Client: The target is the bacterial UPF0235 protein AUI53_06275: MLEMQEKNGAVIVGVRVQPRASRNEIAGEWEGALRVRLQVPPVDDRANEALIEFLARILKISRSAVRILSGERSRTKRVELSGVMPQQVVALLVHEA

The starting binder is: SDERSALIEQLLDDVGIIVDKVAKEMRAKGLPLESKDIFKRVFARLSKKMRREFNEKEFAILIRFQISQLEERLAAQ

The two are predicted to dock like this:
Amino acid sequence: MLEMQEKNGAVIVGVRVQPRASRNEIAGEWEGALRVRLQVPPVDDRANEALIEFLARILKISRSAVRILSGERSRTKRVELSGVMPQQVVALLVHEA
Amino acid sequence: SDERSALIEQLLDDVGIIVDKVAKEMRAKGLPLESKDIFKRVFARLSKKMRREFNEKEFAILIRFQISQLEERLAAQ
């Protein structure tokens, strides 16, 4: 089950990034973290920017509402999603495209 | 799609209502509110329409989420 924390009108969730994917997609849950496949090489700056852009687009929030709190240089990251409710994140696990 | 997203949100709400009802009934019978027992009772109450739209794995995600929300509400009292 996703491990999420609500704080100051935001949701904090773990994200496990899998780069070099054929497309950007939500790939389920792994050990409490949201698995995200990204169509980018495993370069820290590109992967982080692609993650922010992808999450902002699928949650329909601005890029500034997506912040990487920790793990900028790791595949496992903590991400803050401002203005997002936990049910919106859980919905990403059900029939994501 | 937007239609699928709206369906998931509606389903989450419906599952939440069922979770609350099950918990209320268990409490009235003096039964402990154990998550696995709540899950079984909720799963048994899913309608044919719900089961047509989603598989068991997807229902487990939705039910466990709503049980965790219930547990948070109870812990906050």
């Amino acid at each position: 089950m996703l491990e999420m924390q609500e704080k100051n009108g935001a949701v904090i969730v773990g994200v496990r990034v899998q780069p070099r994917a054929s497309r950007n997609e939500i790939a389920g849950e792994w050990e409490g973290a949201l698995r995200v496949r990204l169509q980018v090489p495993p370069v820290d700056d590109r992967a982080n920017e692609a993650l922010i852009e992808f999450l902002a687009r699928i949650l329909k929030i601005s890029r500034s509402a997506v912040r990487i709190l920790s793990g900028e240089r790791s595949r496992t990251k903590r991400v803050e999603l401002s203005g997002v409710m936990p049910q919106q994140v859980v919905a990403l696990l059900v029939h994501e495209a | 799609s937007d239609e699928r997203s709206a369906l998931i949100e509606q389903l989450l709400d419906d599952v939440g209502i069922i979770v609350d009802k099950v918990a209320k009934e268990m409490r009235a019978k003096g039964l402990p509110l154990e998550s696995k027992d709540i899950f079984k009772r909720v799963f048994a109450r899913l309608s044919k329409k719900m089961r047509r739209e989603f598989n068991e794995k997807e229902f487990a995600i939705l039910i466990r989420f709503q049980i965790s929300q219930l547990e948070e509400r109870l812990a906050a009292q």

Consultant: All structures and binding outcomes here are computed predictions, not measurements.

Client: Could E58Q give the binder a tighter hold on the target?

Consultant: Yes, a far tighter predicted hold. In binder helix 4, E58 rests against target V94. Q58 keeps that contact, hydrogen-bonds to V94's backbone and reaches target A97, although binder F54 loses V94. Unlike glutamate, glutamine can donate a hydrogen bond, which probably explains the gain. This candidate becomes the template for further mutations.

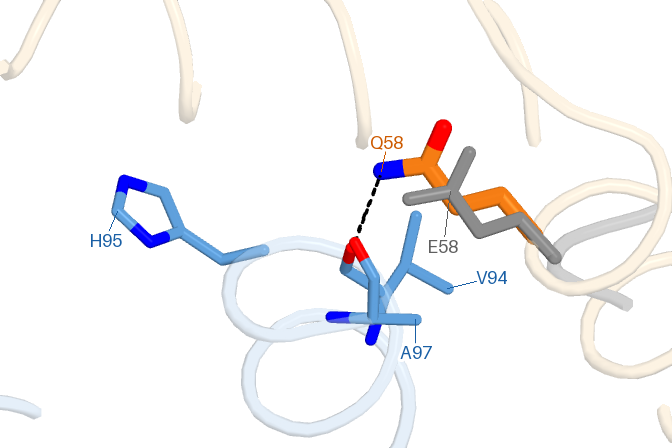
E58Q beside target V94, H95 and A97, with the old side chain gray, the new one orange and target residues blue. These views use one predicted model apiece and draw its polar contacts as dashes; the discussion ignores those that don't recur across predictions.

Client: True or false: with I8R and F65N, the binder no longer binds as well as the template.

Consultant: True, it is predicted to bind far less well. In helix 1, I8 meets target A91, V94 and H95; in helix 4, F65 covers target M4, P86, Q87 and V90. The candidate cannot be placed reliably. Polar replacements plausibly spoil this largely nonpolar packing, though either could be responsible.

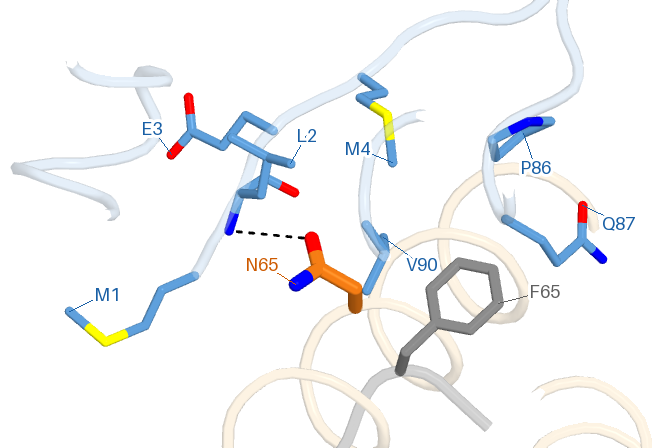
F65N with target M4, P86, Q87 and V90.

Client: Good or bad for binding: I61F?

Consultant: Very bad, in the prediction. I61, in helix 4, lies against target L93 and V94, and with phenylalanine no dependable complex emerges. The ring is hydrophobic too, so its shape or bulk is the likely problem.

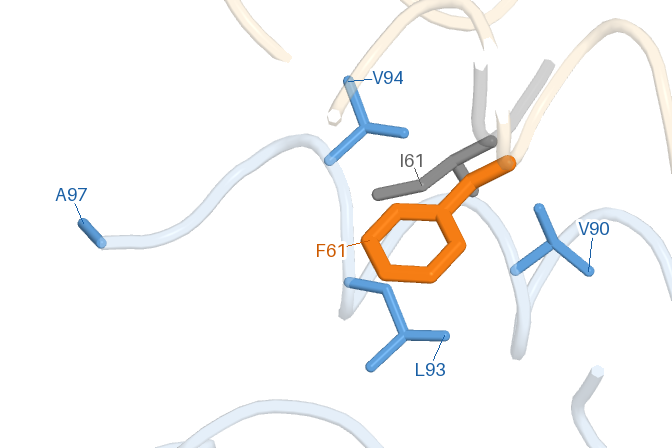
I61F with target V90, L93 and V94.

Client: What's the binding outcome of I61K?

Consultant: A large predicted reduction. The binder's placement becomes uncertain, perhaps because lysine brings a charge to target L93 and V94, where isoleucine offers a matching nonpolar surface.

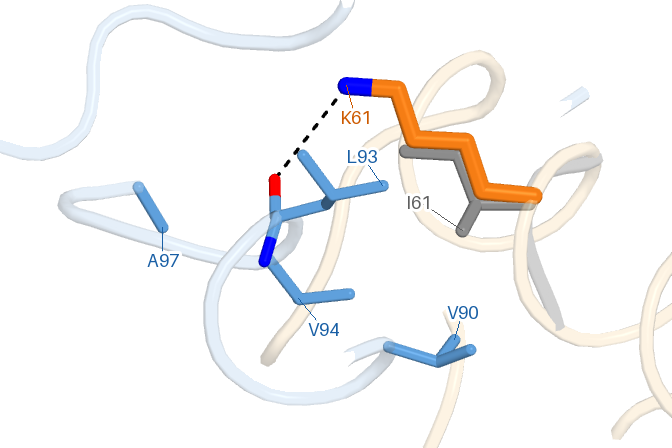
I61K with target V90, L93 and V94.

Client: After I61D and L62V, how well does this binder bind?

Consultant: Probably less well, the predictions say. Both helix 4 residues lose packing: D61 only grazes target L93, and V62 hardly reaches target V94. Binder F54 regains V94, but binder D2 loses its salt bridge to target K60. The shorter side chains may leave the hydrophobic patch poorly covered.

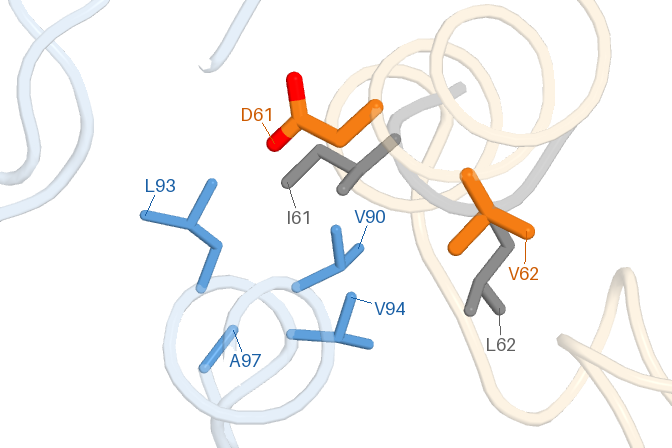
I61D and L62V with target L93 and V94.

Client: Could E9F with K57N tighten the hold?

Consultant: Yes, the modelled hold is tighter. E9, in helix 1, has no stable partner, whereas F9 lies across target Q87, Q88 and A91. In helix 4, N57 mostly gives up lysine's contact with target A97. Binder F54 and R64 pick up target V94 and M1 respectively, while binder E72 nears the similarly charged target E6. The surface buried by the ring plausibly helps, though neither mutation is tested alone. This becomes the template.

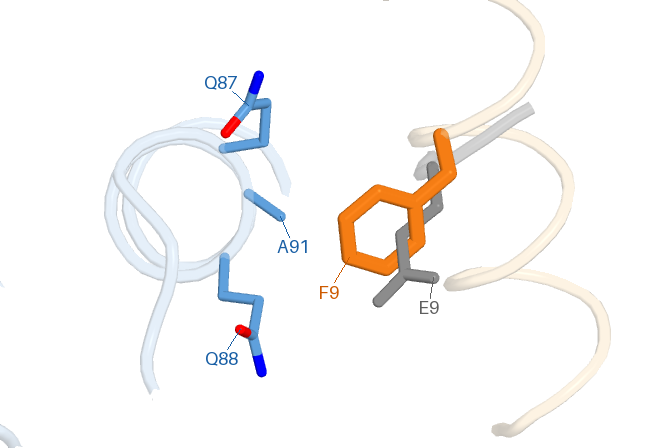
E9F with target Q87, Q88 and A91.

Client: True or false: with I8F and N57F, binding falls below the template's.

Consultant: True, predicted binding falls sharply. F8 keeps target A91 and V94 but trades H95 for V90, and F57 loses even the faint contact with target A97. Binder F9 also loses A91, and binder Q58 loses A97, suggesting that added bulk displaces neighbors.

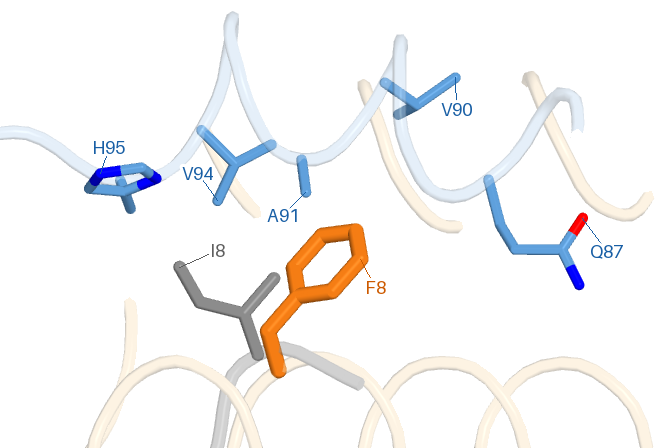
I8F with target V90, A91, V94 and H95.

Client: Good or bad for binding: L12K?

Consultant: Bad, by a wide computed margin. L12, in helix 1, leans on target Q87; with lysine, the binder finds no convincing placement. Although glutamine is polar, this spot seems to need nonpolar packing.

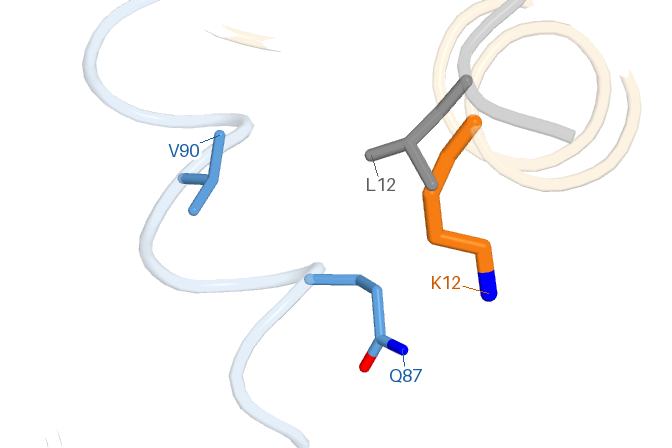
L12K with target Q87 and V90.

Client: What's the binding outcome of F54Y with N57I?

Consultant: A predicted reduction. I57 makes fuller contact with target A97 than asparagine does, but Y54, in a binder loop, loses phenylalanine's contact with target V94, and binder F9 loses target A91. Those losses apparently outweigh the gain.

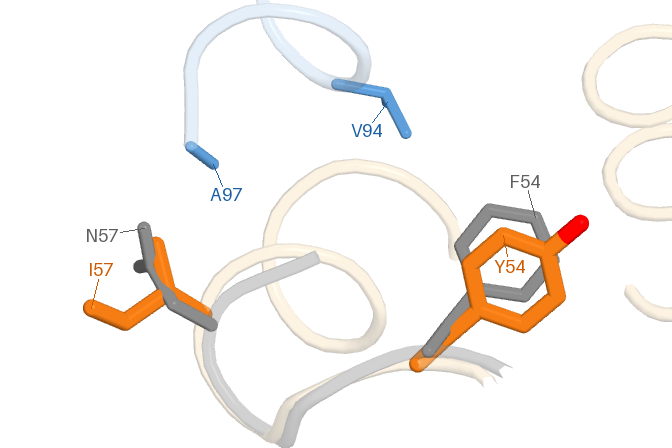
N57I and F54Y with target V94 and A97.

Client: After L12I and N57K, how well does it bind?

Consultant: Probably better than before, according to the predictions. I12 keeps target Q87 and adds A91, while the restored K57 settles against target A97; binder F54 slips off target V94. Isoleucine's branching and lysine's reach may both improve the fit. The template takes both mutations.

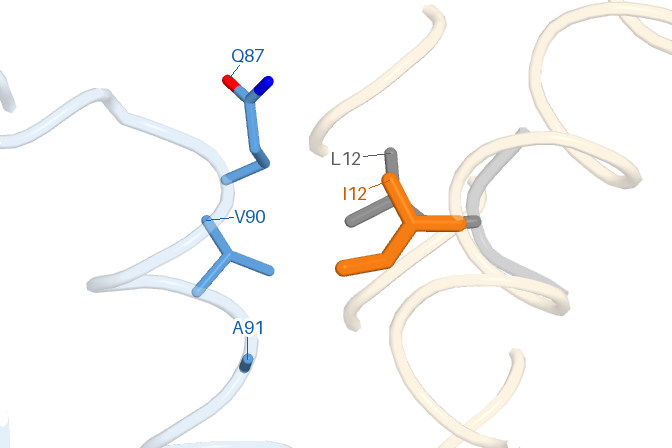
L12I with target Q87, V90 and A91.

Client: Could I8N with I61M give a tighter hold?

Consultant: No, a far looser hold is expected. Both isoleucines touch target V94, and without them no trustworthy arrangement appears. Asparagine's polarity, methionine's flexibility or both may undo that packing.

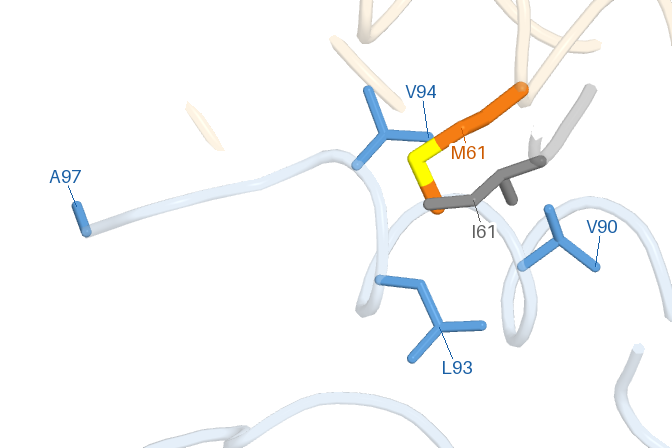
I61M with target V90, L93 and V94.

Client: True or false: with N55L and R64M, the binder no longer matches the template.

Consultant: True, its computed binding is weaker. Binder loop residue 55 still just brushes target A97, and residue 64, in helix 4, still meets target M1. The contacts don't explain the drop.

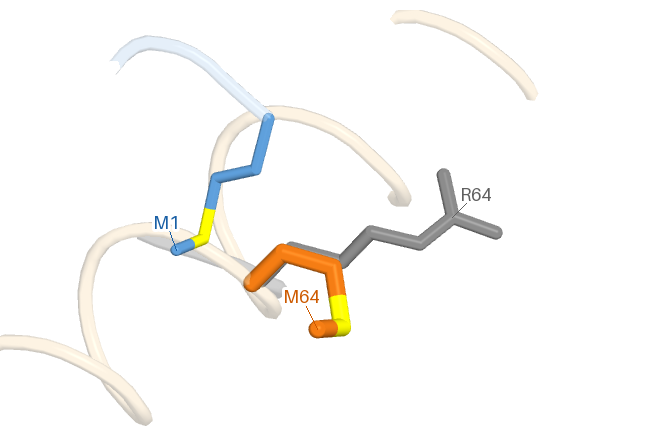
R64M with target M1.

Client: Good or bad for binding: I8L with I61V?

Consultant: Very bad, as modelled. L8 retains target A91 and V94 but loses H95, while the smaller V61 still touches target L93 and V94. Such a large cost for conservative mutations suggests that exact shape matters at one or both positions.

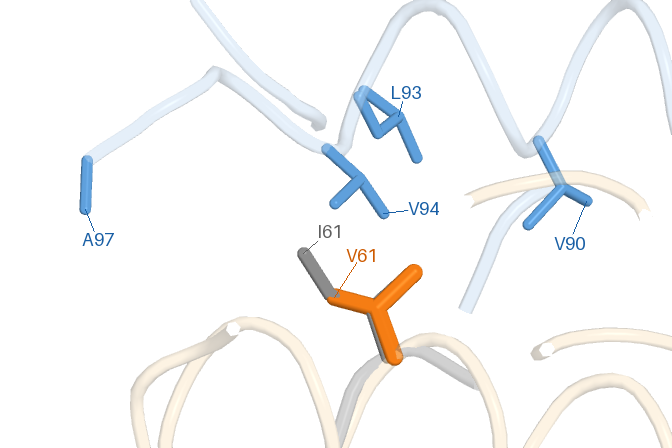
I61V with target V90, L93 and V94.

Client: What's the binding outcome of I8H with R64I?

Consultant: A steep predicted reduction. In the template, I8 meets target A91, V94 and H95, and R64 meets target M1; this candidate's complex is too uncertain to read. A polar ring may fit position 8 poorly, but R64I could contribute.

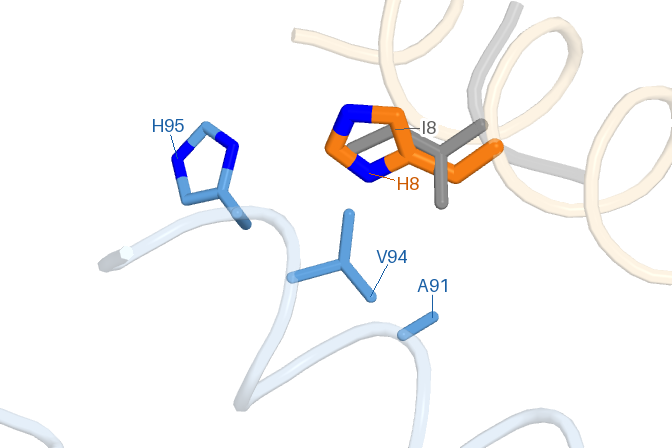
I8H with target A91, V94 and H95.

Client: After F9D and N55F, how well does it bind?

Consultant: Much less well than before, by prediction. D9 loses the ring's contacts with target Q87, Q88 and A91, and F55 loses a marginal one with target A97. A short, charged aspartate probably cannot cover the surface that phenylalanine does.

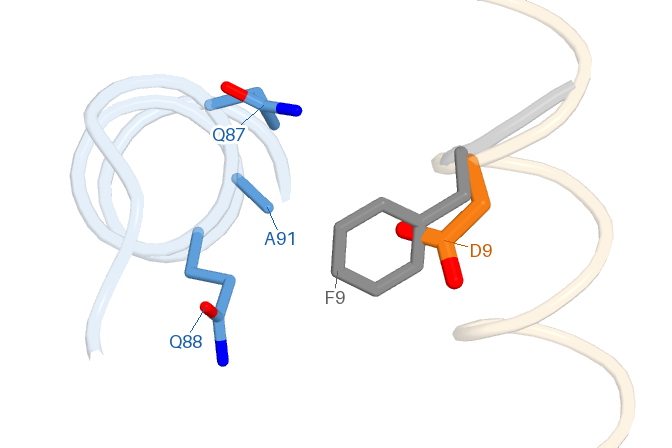
F9D with target Q87, Q88 and A91.

Client: Could L62V with E72K tighten the hold?

Consultant: Yes, a tighter hold is predicted. In helix 4, K72 removes the like-charge pairing with target E6 and hydrogen-bonds to the backbone of target M4. V62 only skims target V94, where leucine makes fuller contact. The charge reversal is the likelier benefit, though it isn't isolated. Both mutations are kept.

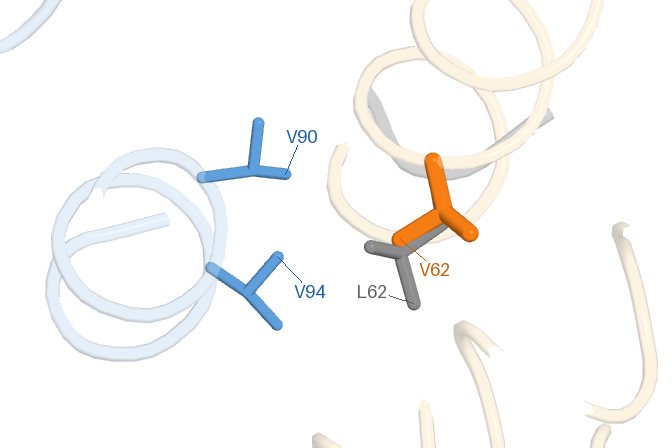
L62V with target V90 and V94.

Client: Which candidate is best overall?

Consultant: That one, with predicted binding far better than the start's. It carries E9F, L12I, E58Q, L62V and E72K: SDERSALIFQLIDDVGIIVDKVAKEMRAKGLPLESKDIFKRVFARLSKKMRREFNEKQFAIVIRFQISQLEKRLAAQ

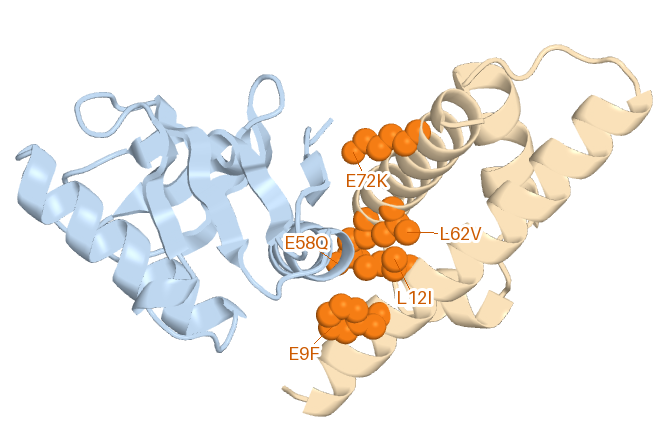
The final complex, with the target pale blue, the binder pale orange and side chains that differ from the start as orange spheres.

Client: What does this target want from a binder?

Consultant: The predictions favor closely fitted nonpolar side chains along the target helix from P86 to H95. On the binder, that means isoleucines at 8 and 61 around target V94, phenylalanines at 9 and 65, and isoleucine at 12. At the edges, they favor binder Q58 and K72 for backbone hydrogen bonds, with binder K57 against target A97 and binder R64 against target M1.

They disfavor charge at binder positions 12 and 61, a ring at 61, and glutamate at 58 and probably 72. Every candidate replacing I8 also fares far worse, though always alongside another mutation. Hydrophobicity alone appears insufficient: the shape has to fit too.